# Shaping a minibinder against a bacterial lysozyme

The surface this binder covered, on a lysozyme from Gammaproteobacteria, consisted of an extended loop and the side of an adjoining helix. The 63-residue starting design laid its third strand along the loop and rested its own helix across the target's, with a short connecting loop between them. All structures and binding effects described here were inferred by computation, and none was observed in an experiment.

Target sequence: MAQDNVLITLAQEKLVKLIDFEEGWREVPYLCSEGYPTIGFGFRIGPKESALHHYQFTLPRQAGEIWLSSLLASVTSEAEHTPDIKRALASCNEARQAVLISMAYQMGTSALNQFKKTLTAIENRRWDEAHDEMLNSRWAQQTPARAQRHAQQMLTGTWYAGYKVSDLYNIK

Starting binder: MVKVRIVKYPEEGLTEIIFYGDDEVLQPVRFNSEHFMSKEQIKLFIKALKKYYELKEKEEEKR

Computed backbone of the complex, before any changes:
Amino acid sequence: MAQDNVLITLAQEKLVKLIDFEEGWREVPYLCSEGYPTIGFGFRIGPKESALHHYQFTLPRQAGEIWLSSLLASVTSEAEHTPDIKRALASCNEARQAVLISMAYQMGTSALNQFKKTLTAIENRRWDEAHDEMLNSRWAQQTPARAQRHAQQMLTGTWYAGYKVSDLYNIK
Amino acid sequence: MVKVRIVKYPEEGLTEIIFYGDDEVLQPVRFNSEHFMSKEQIKLFIKALKKYYELKEKEEEKR
Repeated sequence: MAQDNVLITLAQEKLVKLIDFEEGWREVPYLCSEGYPTIGFGFRIGPKESALHHYQFTLPRQAGEIWLSSLLASVTSEAEHTPDIKRALASCNEARQAVLISMAYQMGTSALNQFKKTLTAIENRRWDEAHDEMLNSRWAQQTPARAQRHAQQMLTGTWYAGYKVSDLYNIK
Repeated sequence: MVKVRIVKYPEEGLTEIIFYGDDEVLQPVRFNSEHFMSKEQIKLFIKALKKYYELKEKEEEKR
């Protein structure tokens, strides 16, 4: 069943490095910029503005990585079962696929599915148009640096250097 | 083998998820019952922590 959805050429460890960069890592509960109690790699753990003392635990890094892997598998599966997103993913190399999955992780698959002009441009490999439509969004206004990195990576089909995904090939 | 127990304290409005092995409690996790993660998130959290501690147990058995 999972093999029928192997349209994704994206290596999981590269995606984890991207998410680590974009979400950061914290082993204890904190309030994210939107006021949600959060832990790990941006894992929302409670309702907006809930007091942090309600959440009494420390998350080991390796447990956070296992948790992230489960979340990314779920997000990827949901994206592959959403027709407009699936068609866009099929046109992408791994760097461009990572952008789409990162956006789905951040905003949810339903919200990503509303980027119809973006998804259509990607499906048709019109990368300049995809870049411009991504930056013409509320998402880009709310997280401009992340949106700029993702739009540029979608445009070029190459990884943002700051994610350091090339280091995965140079370690023996 | 890692086991998981969920304990609710209604008078305190508190929920505790306890991960434990053969000899000891590995980690208690406490949160306010009205401010906790969704049921789906709790399942993923429990699965992740359980697997983490099971991997640590396997590493110790190799010593």

Each trial made one or more substitutions in the incumbent, the best design up to that point, and was judged against it.

## The binder's loops and helix

Trial 1 combined D22E+V25P in a binder loop where neither residue had a steady contact with the target. The pair was predicted to be neutral, and the starting design remained the incumbent. The new residues made no lasting contact either, so the longer acid and the more rigid proline probably lay too far from the target to matter.

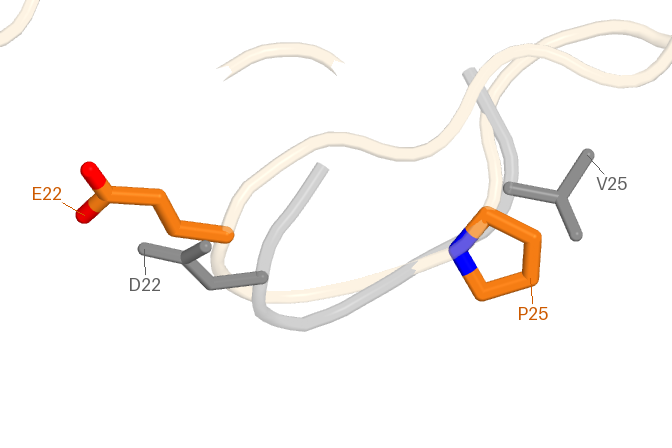
D22E+V25P, with no target residue near enough to draw; close-ups show old side chains in gray, new ones in orange and target residues in blue. Dashes in these pictures mark polar contacts in a single prediction; some don't hold up in repeat predictions, and the text doesn't count them.

In trial 2, A48M replaced a helix alanine that sat against the target's I66 and W67. Predicted affinity was lower. The variant could not be placed on the target with confidence, leaving no new contacts to inspect. Alanine allows two helices to approach closely, and methionine may have held them apart.

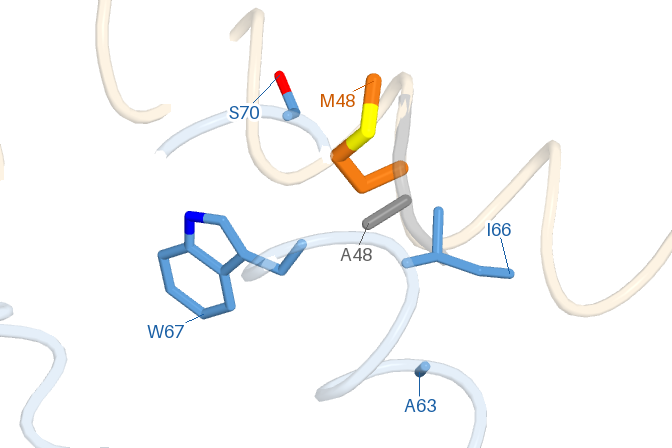
A48M beside the target's A63, I66, W67 and S70.

Trial 3, F36Y, added a hydroxyl to a ring in the connecting loop that only grazed the target's I45. Predicted binding was essentially unchanged, and the substitution was not kept. The tyrosine leaned on the target's Y55, while the binder's L49 picked up the target's P60, but these contacts brought no evident advantage.

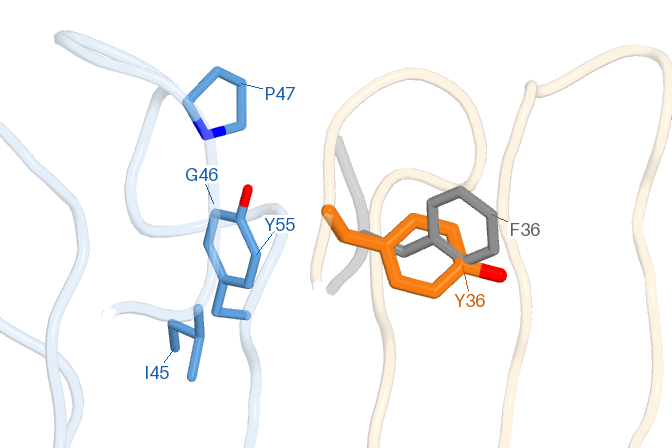
F36Y with target residues I45, G46, P47 and Y55.

## Along the binder's helix

Y52P, in trial 4, exchanged a tyrosine that lay across the target's P60, Q62 and A63. It was predicted to be severely damaging, and no reliable bound arrangement emerged. Proline lacks the amide hydrogen needed for helical hydrogen bonding, so it probably distorted the binder's helix.

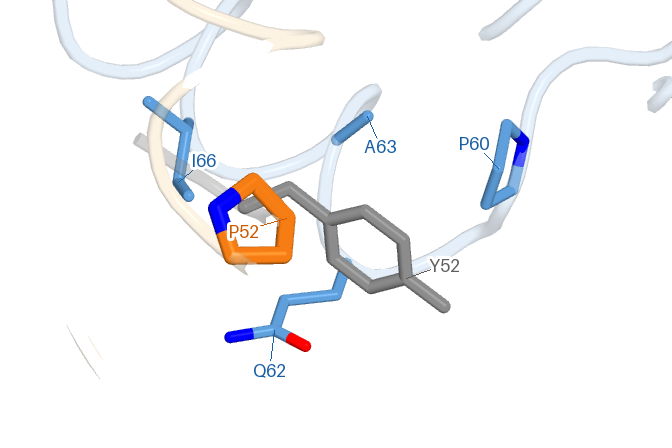
Y52P facing the target's P60, Q62, A63 and I66.

Trial 5 introduced two aromatic rings with A48Y+K51F. Both original residues touched the target's I66, and the alanine also met W67. The combination was predicted to weaken binding, with the binder's position left uncertain. Crowding at 48 would fit the methionine result, although K51F may have contributed.

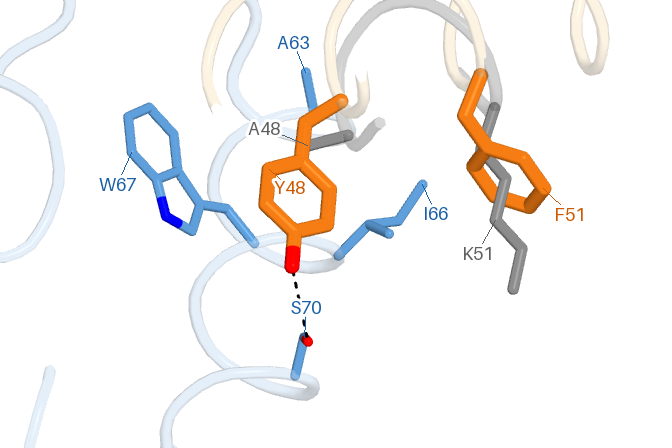
A48Y+K51F near target residues A63, I66, W67 and S70.

In trial 6, L44I+L55F changed two helix leucines, the first resting on the target's L71 and the second just brushing I66. The pair was predicted to be tolerated, without displacing the incumbent. The isoleucine only skimmed the target's W67, S70 and L71, while the phenylalanine settled against Q62. A loss may have offset a gain, or both sites may have mattered little.

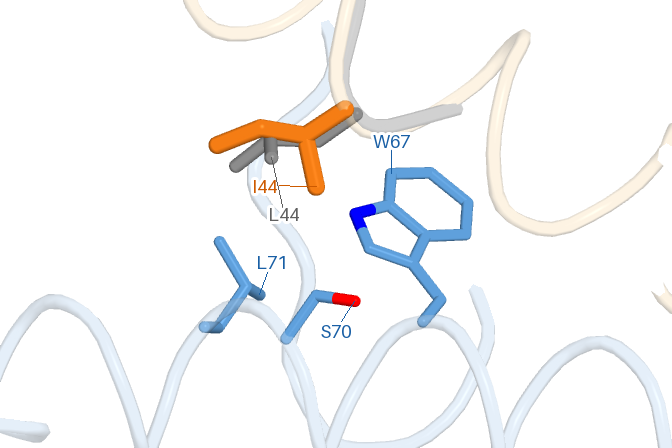
L44I with the target's W67, S70 and L71.

Trial 7 returned to the tyrosine over the target's P60, Q62 and A63, this time with Y52V. The substitution was expected to hurt. Without a trustworthy model of the complex, the cause was unclear, but valine branches right beside the backbone and may have fitted poorly in this part of the helix.

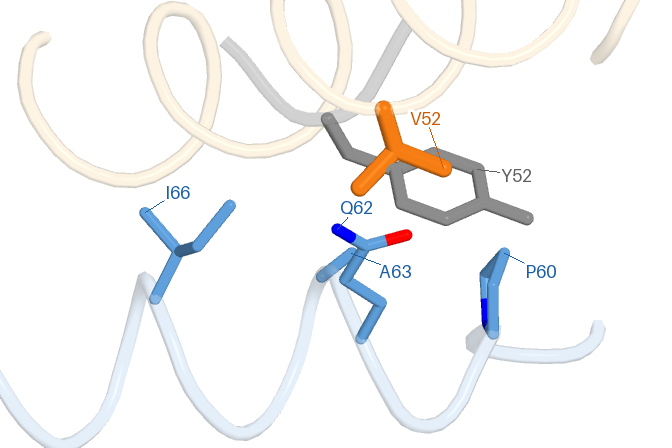
Y52V opposite target residues P60, Q62, A63 and I66.

L49P, in trial 8, altered a helix leucine in contact with the target's A63. Predicted affinity fell sharply, and the binder had no dependable placement. Proline probably both removed useful hydrophobic surface and disrupted the helix. The starting design was still the incumbent.

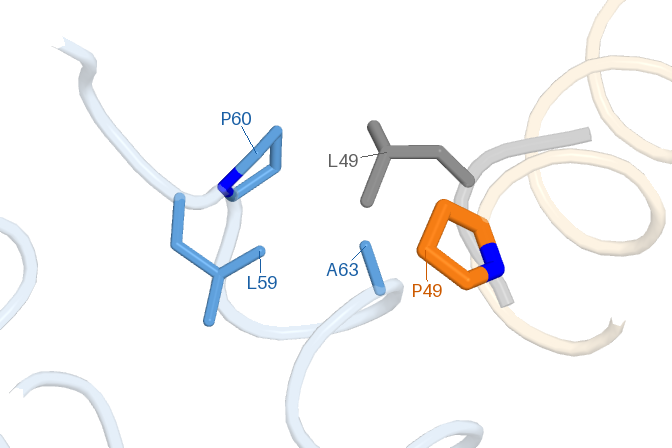
L49P near the target's L59, P60 and A63.

## The strand, the connecting loop and the start of the helix

Trial 9 paired P28V+M37S. The strand proline had only faint contact with the target's Q56 and F57. The loop methionine formed a backbone hydrogen bond with the target's I45 and lay against I45 and W67. Predicted affinity was higher, and this design became the incumbent.

The binder's V28 hardly reached the target's Q56, while S37 retained the I45 contacts and added a hydrogen bond to the backbone of the target's R44. Elsewhere, the binder's Q41 gained a hydrogen bond to W67, and its L49 met P60. Serine may have suited the exposed target backbone, and valine generally suits a strand better than proline, but neither substitution was tested alone.

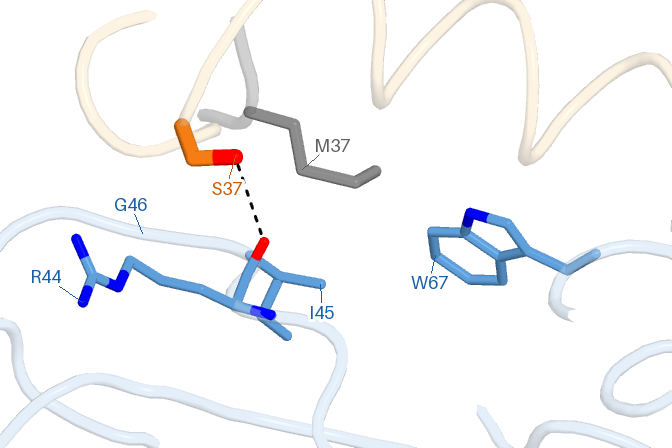
M37S beside the target's R44, I45, G46 and W67.

Trial 10 introduced opposite charges with F31R+Q41E. The strand phenylalanine had rested on the target's Y55. The helix glutamine had hydrogen-bonded to the target's R44 backbone and to W67, which it also lay against. The pair was predicted to be neutral and was set aside. The arginine bonded to the target's I45 backbone and touched F57, while the glutamate contacted I45 and W67 without the glutamine's hydrogen bonds. One set of interactions seemed to have been traded for a comparable one.

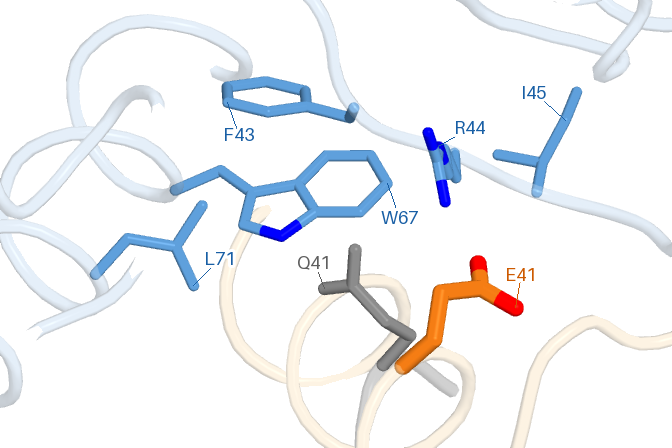
Q41E among target residues F43, R44, I45, W67 and L71.

In trial 11, V29I added one carbon to a strand valine that sat on the target's F57. It was predicted to be deleterious. Isoleucine still sat on F57, so the contacts did not explain the loss. The fit may have been too snug for a larger side chain.

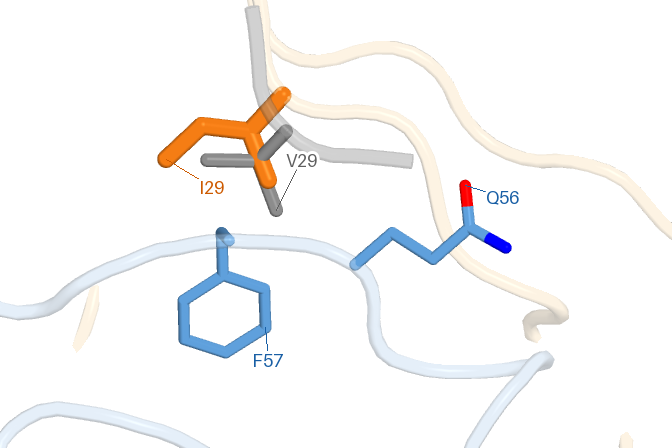
V29I next to the target's Q56 and F57.

Trial 12, Q41T, shortened the glutamine that bonded to the target's R44 backbone and W67. The substitution was predicted to strengthen binding and was carried forward. Threonine stayed against W67 but made neither hydrogen bond. The binder's S37 also lost its bond to R44, while its F36 gained contact with the target's Y55. A compact side chain may have let the neighboring loop settle better, and more hydrogen bonds evidently did not guarantee a better prediction.

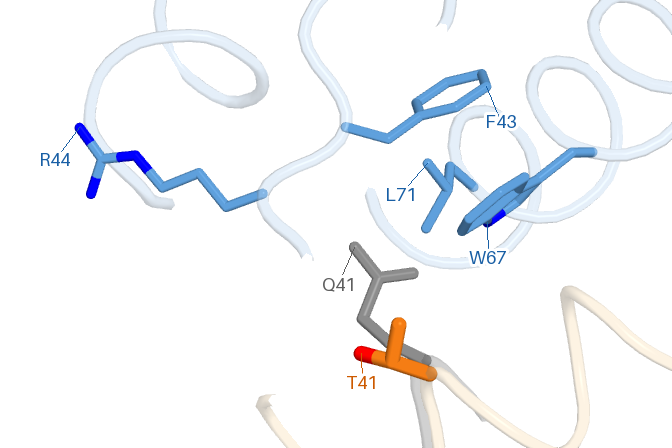
Q41T with the target's F43, R44, W67 and L71.

S37T, in trial 13, added a methyl group to the loop serine, which touched the target's I45 and paired with its backbone. Binding was predicted to weaken. Threonine lost that pairing and only skirted the target's R44, I45 and G46, while the binder's F36 came away from Y55 and F57. Unbranched methionine and serine had both maintained the backbone bond, suggesting that branching pushed the loop out of position.

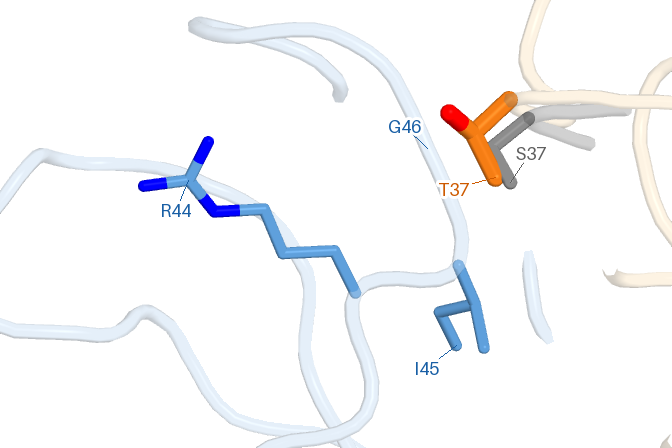
S37T alongside target residues R44, I45 and G46.

Trial 14 put an acid in place of the strand valine on the target's F57, with V29E. Predicted affinity was much lower. Glutamate scarcely met the ring, and the binder's Q27 and R30 lost their hydrogen bonds to the backbone of the target's T58 and Q56, respectively. A charge against an aromatic face probably loosened this whole stretch of strand.

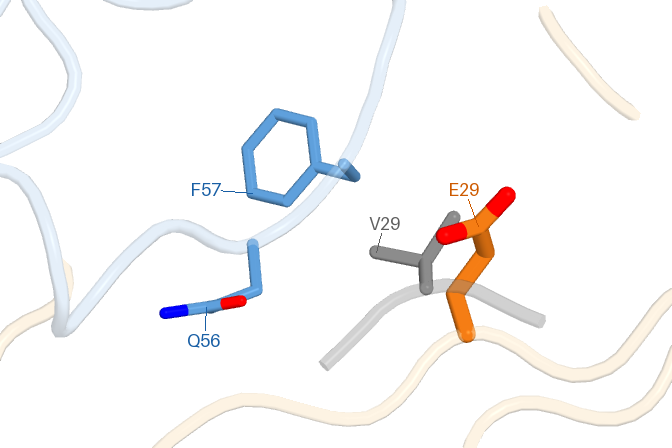
V29E by the target's Q56 and F57.

## Where the helix and connecting loop meet the target

Trial 15 combined F36H+L49Q. By then the loop phenylalanine contacted the target's I45, Y55 and F57, and the helix leucine covered P60 and A63. The pair was predicted to be highly deleterious. Histidine held no steady contact, and glutamine only brushed the target's T58, L59, P60 and A63. The binder's R30 also lost its hold on Q56, and its F31 left Y55. Either polar replacement could have undermined the hydrophobic packing.

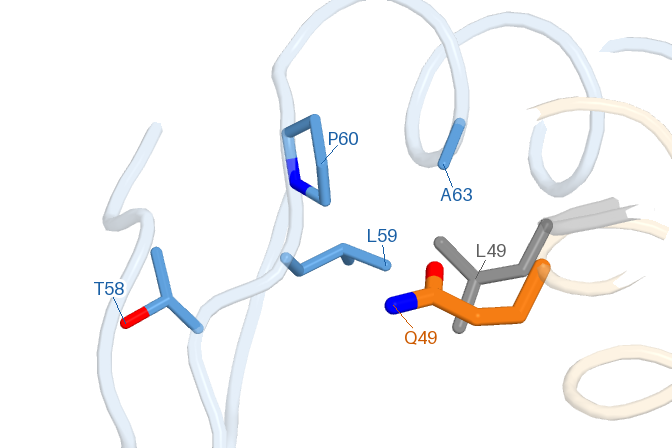
L49Q, from the paired substitution, with the target's T58, L59, P60 and A63.

Trial 16 applied L49Q alone to the leucine over the target's P60 and A63. This too was expected to hurt badly. Glutamine again made only glancing contacts, and the binder's F36 lost the target's F57. L49Q was thus sufficient for a large predicted loss, probably because its amide suited this nonpolar patch poorly. The separate effect of F36H remained unknown.

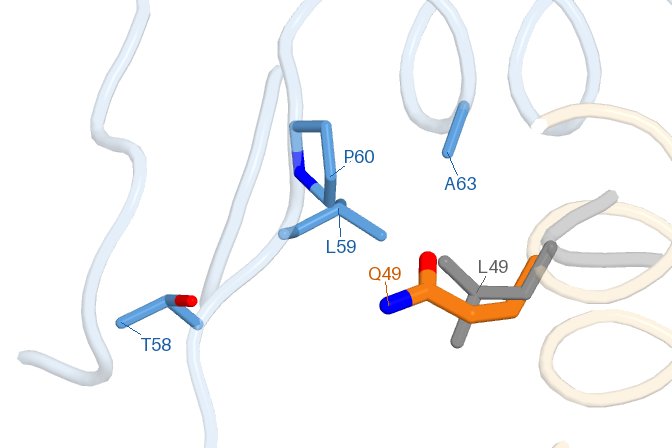
L49Q alone, facing target residues T58, L59, P60 and A63.

In trial 17, Y52S removed the ring that spanned the target's P60, Q62 and A63. The substitution was predicted to be beneficial, giving a new incumbent. Serine kept contact with Q62 and A63, while the binder's A48 gained A63 and its L55 gained Q62. A small, unbranched residue may have allowed the helices to close together without the awkward geometry of valine or proline.

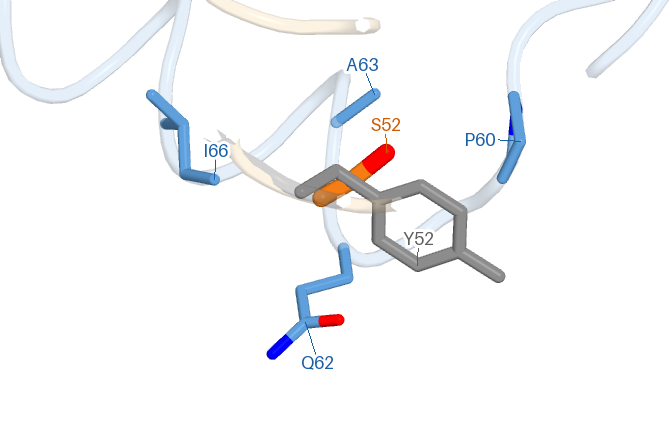
Y52S opposite the target's P60, Q62, A63 and I66.

Trial 18 joined H35K+F45L. The loop histidine hydrogen-bonded to the target's S50, touched H54 and bonded through its backbone to Y55. The helix phenylalanine lay against the target's F57, L59 and W67. The pair was predicted to be advantageous and was adopted.

Lysine gave up the S50 bond but lay along the target's H54 and Y55, keeping the backbone bond. Leucine retained F57 and W67, while the binder's L49 took up contact with L59 and its S52 left Q62. A flexible lysine or a slimmer hydrophobic residue could have eased the fit, but their contributions could not be separated.

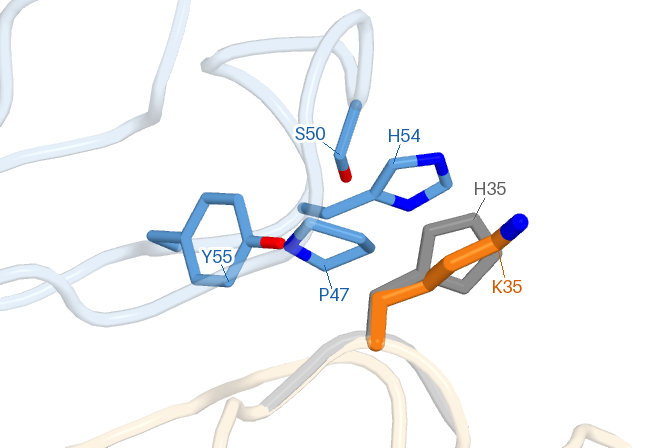
H35K near the target's P47, S50, H54 and Y55.

## What this surface asks of a binder

The best design overall carried P28V+H35K+M37S+Q41T+F45L+Y52S. Its predicted binding was far stronger than that of the starting design, and its interface was modelled with confidence.

Final binder: MVKVRIVKYPEEGLTEIIFYGDDEVLQVVRFNSEKFSSKETIKLLIKALKKSYELKEKEEEKR

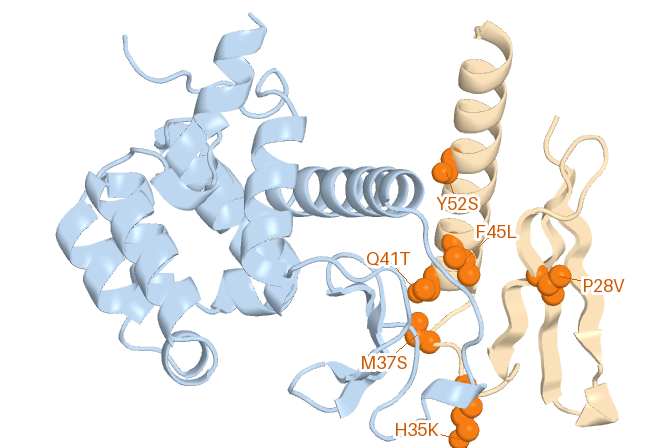
The whole final complex, with the target in pale blue, the binder in pale orange and side chains that differ from the start as orange spheres.

The predictions favored a binder that followed the target's exposed backbone, with hydrogen bonds from binder Q27 to T58, R30 to Q56, N32 to H54, and S37 to R44 and I45. Along this edge, they preferred valine at binder position 29 against F57 and unbranched serine at 37. The binder's F31, K35 and F36 gathered around the target's Y55, although the evidence for lysine came only from a paired substitution.

On the binder's helix, the predictions favored compact threonine at 41 and a hydrophobic residue at 45 against the target's W67, and leucine at 49 over L59 and P60. Small residues, alanine at 48 and serine at 52, suited the close approach to the target's A63. The modelled outcomes argued against proline at 49 or 52, bulk at 48, branching beside the backbone at 37 or 52, a larger or charged residue at 29, and a polar one at 49.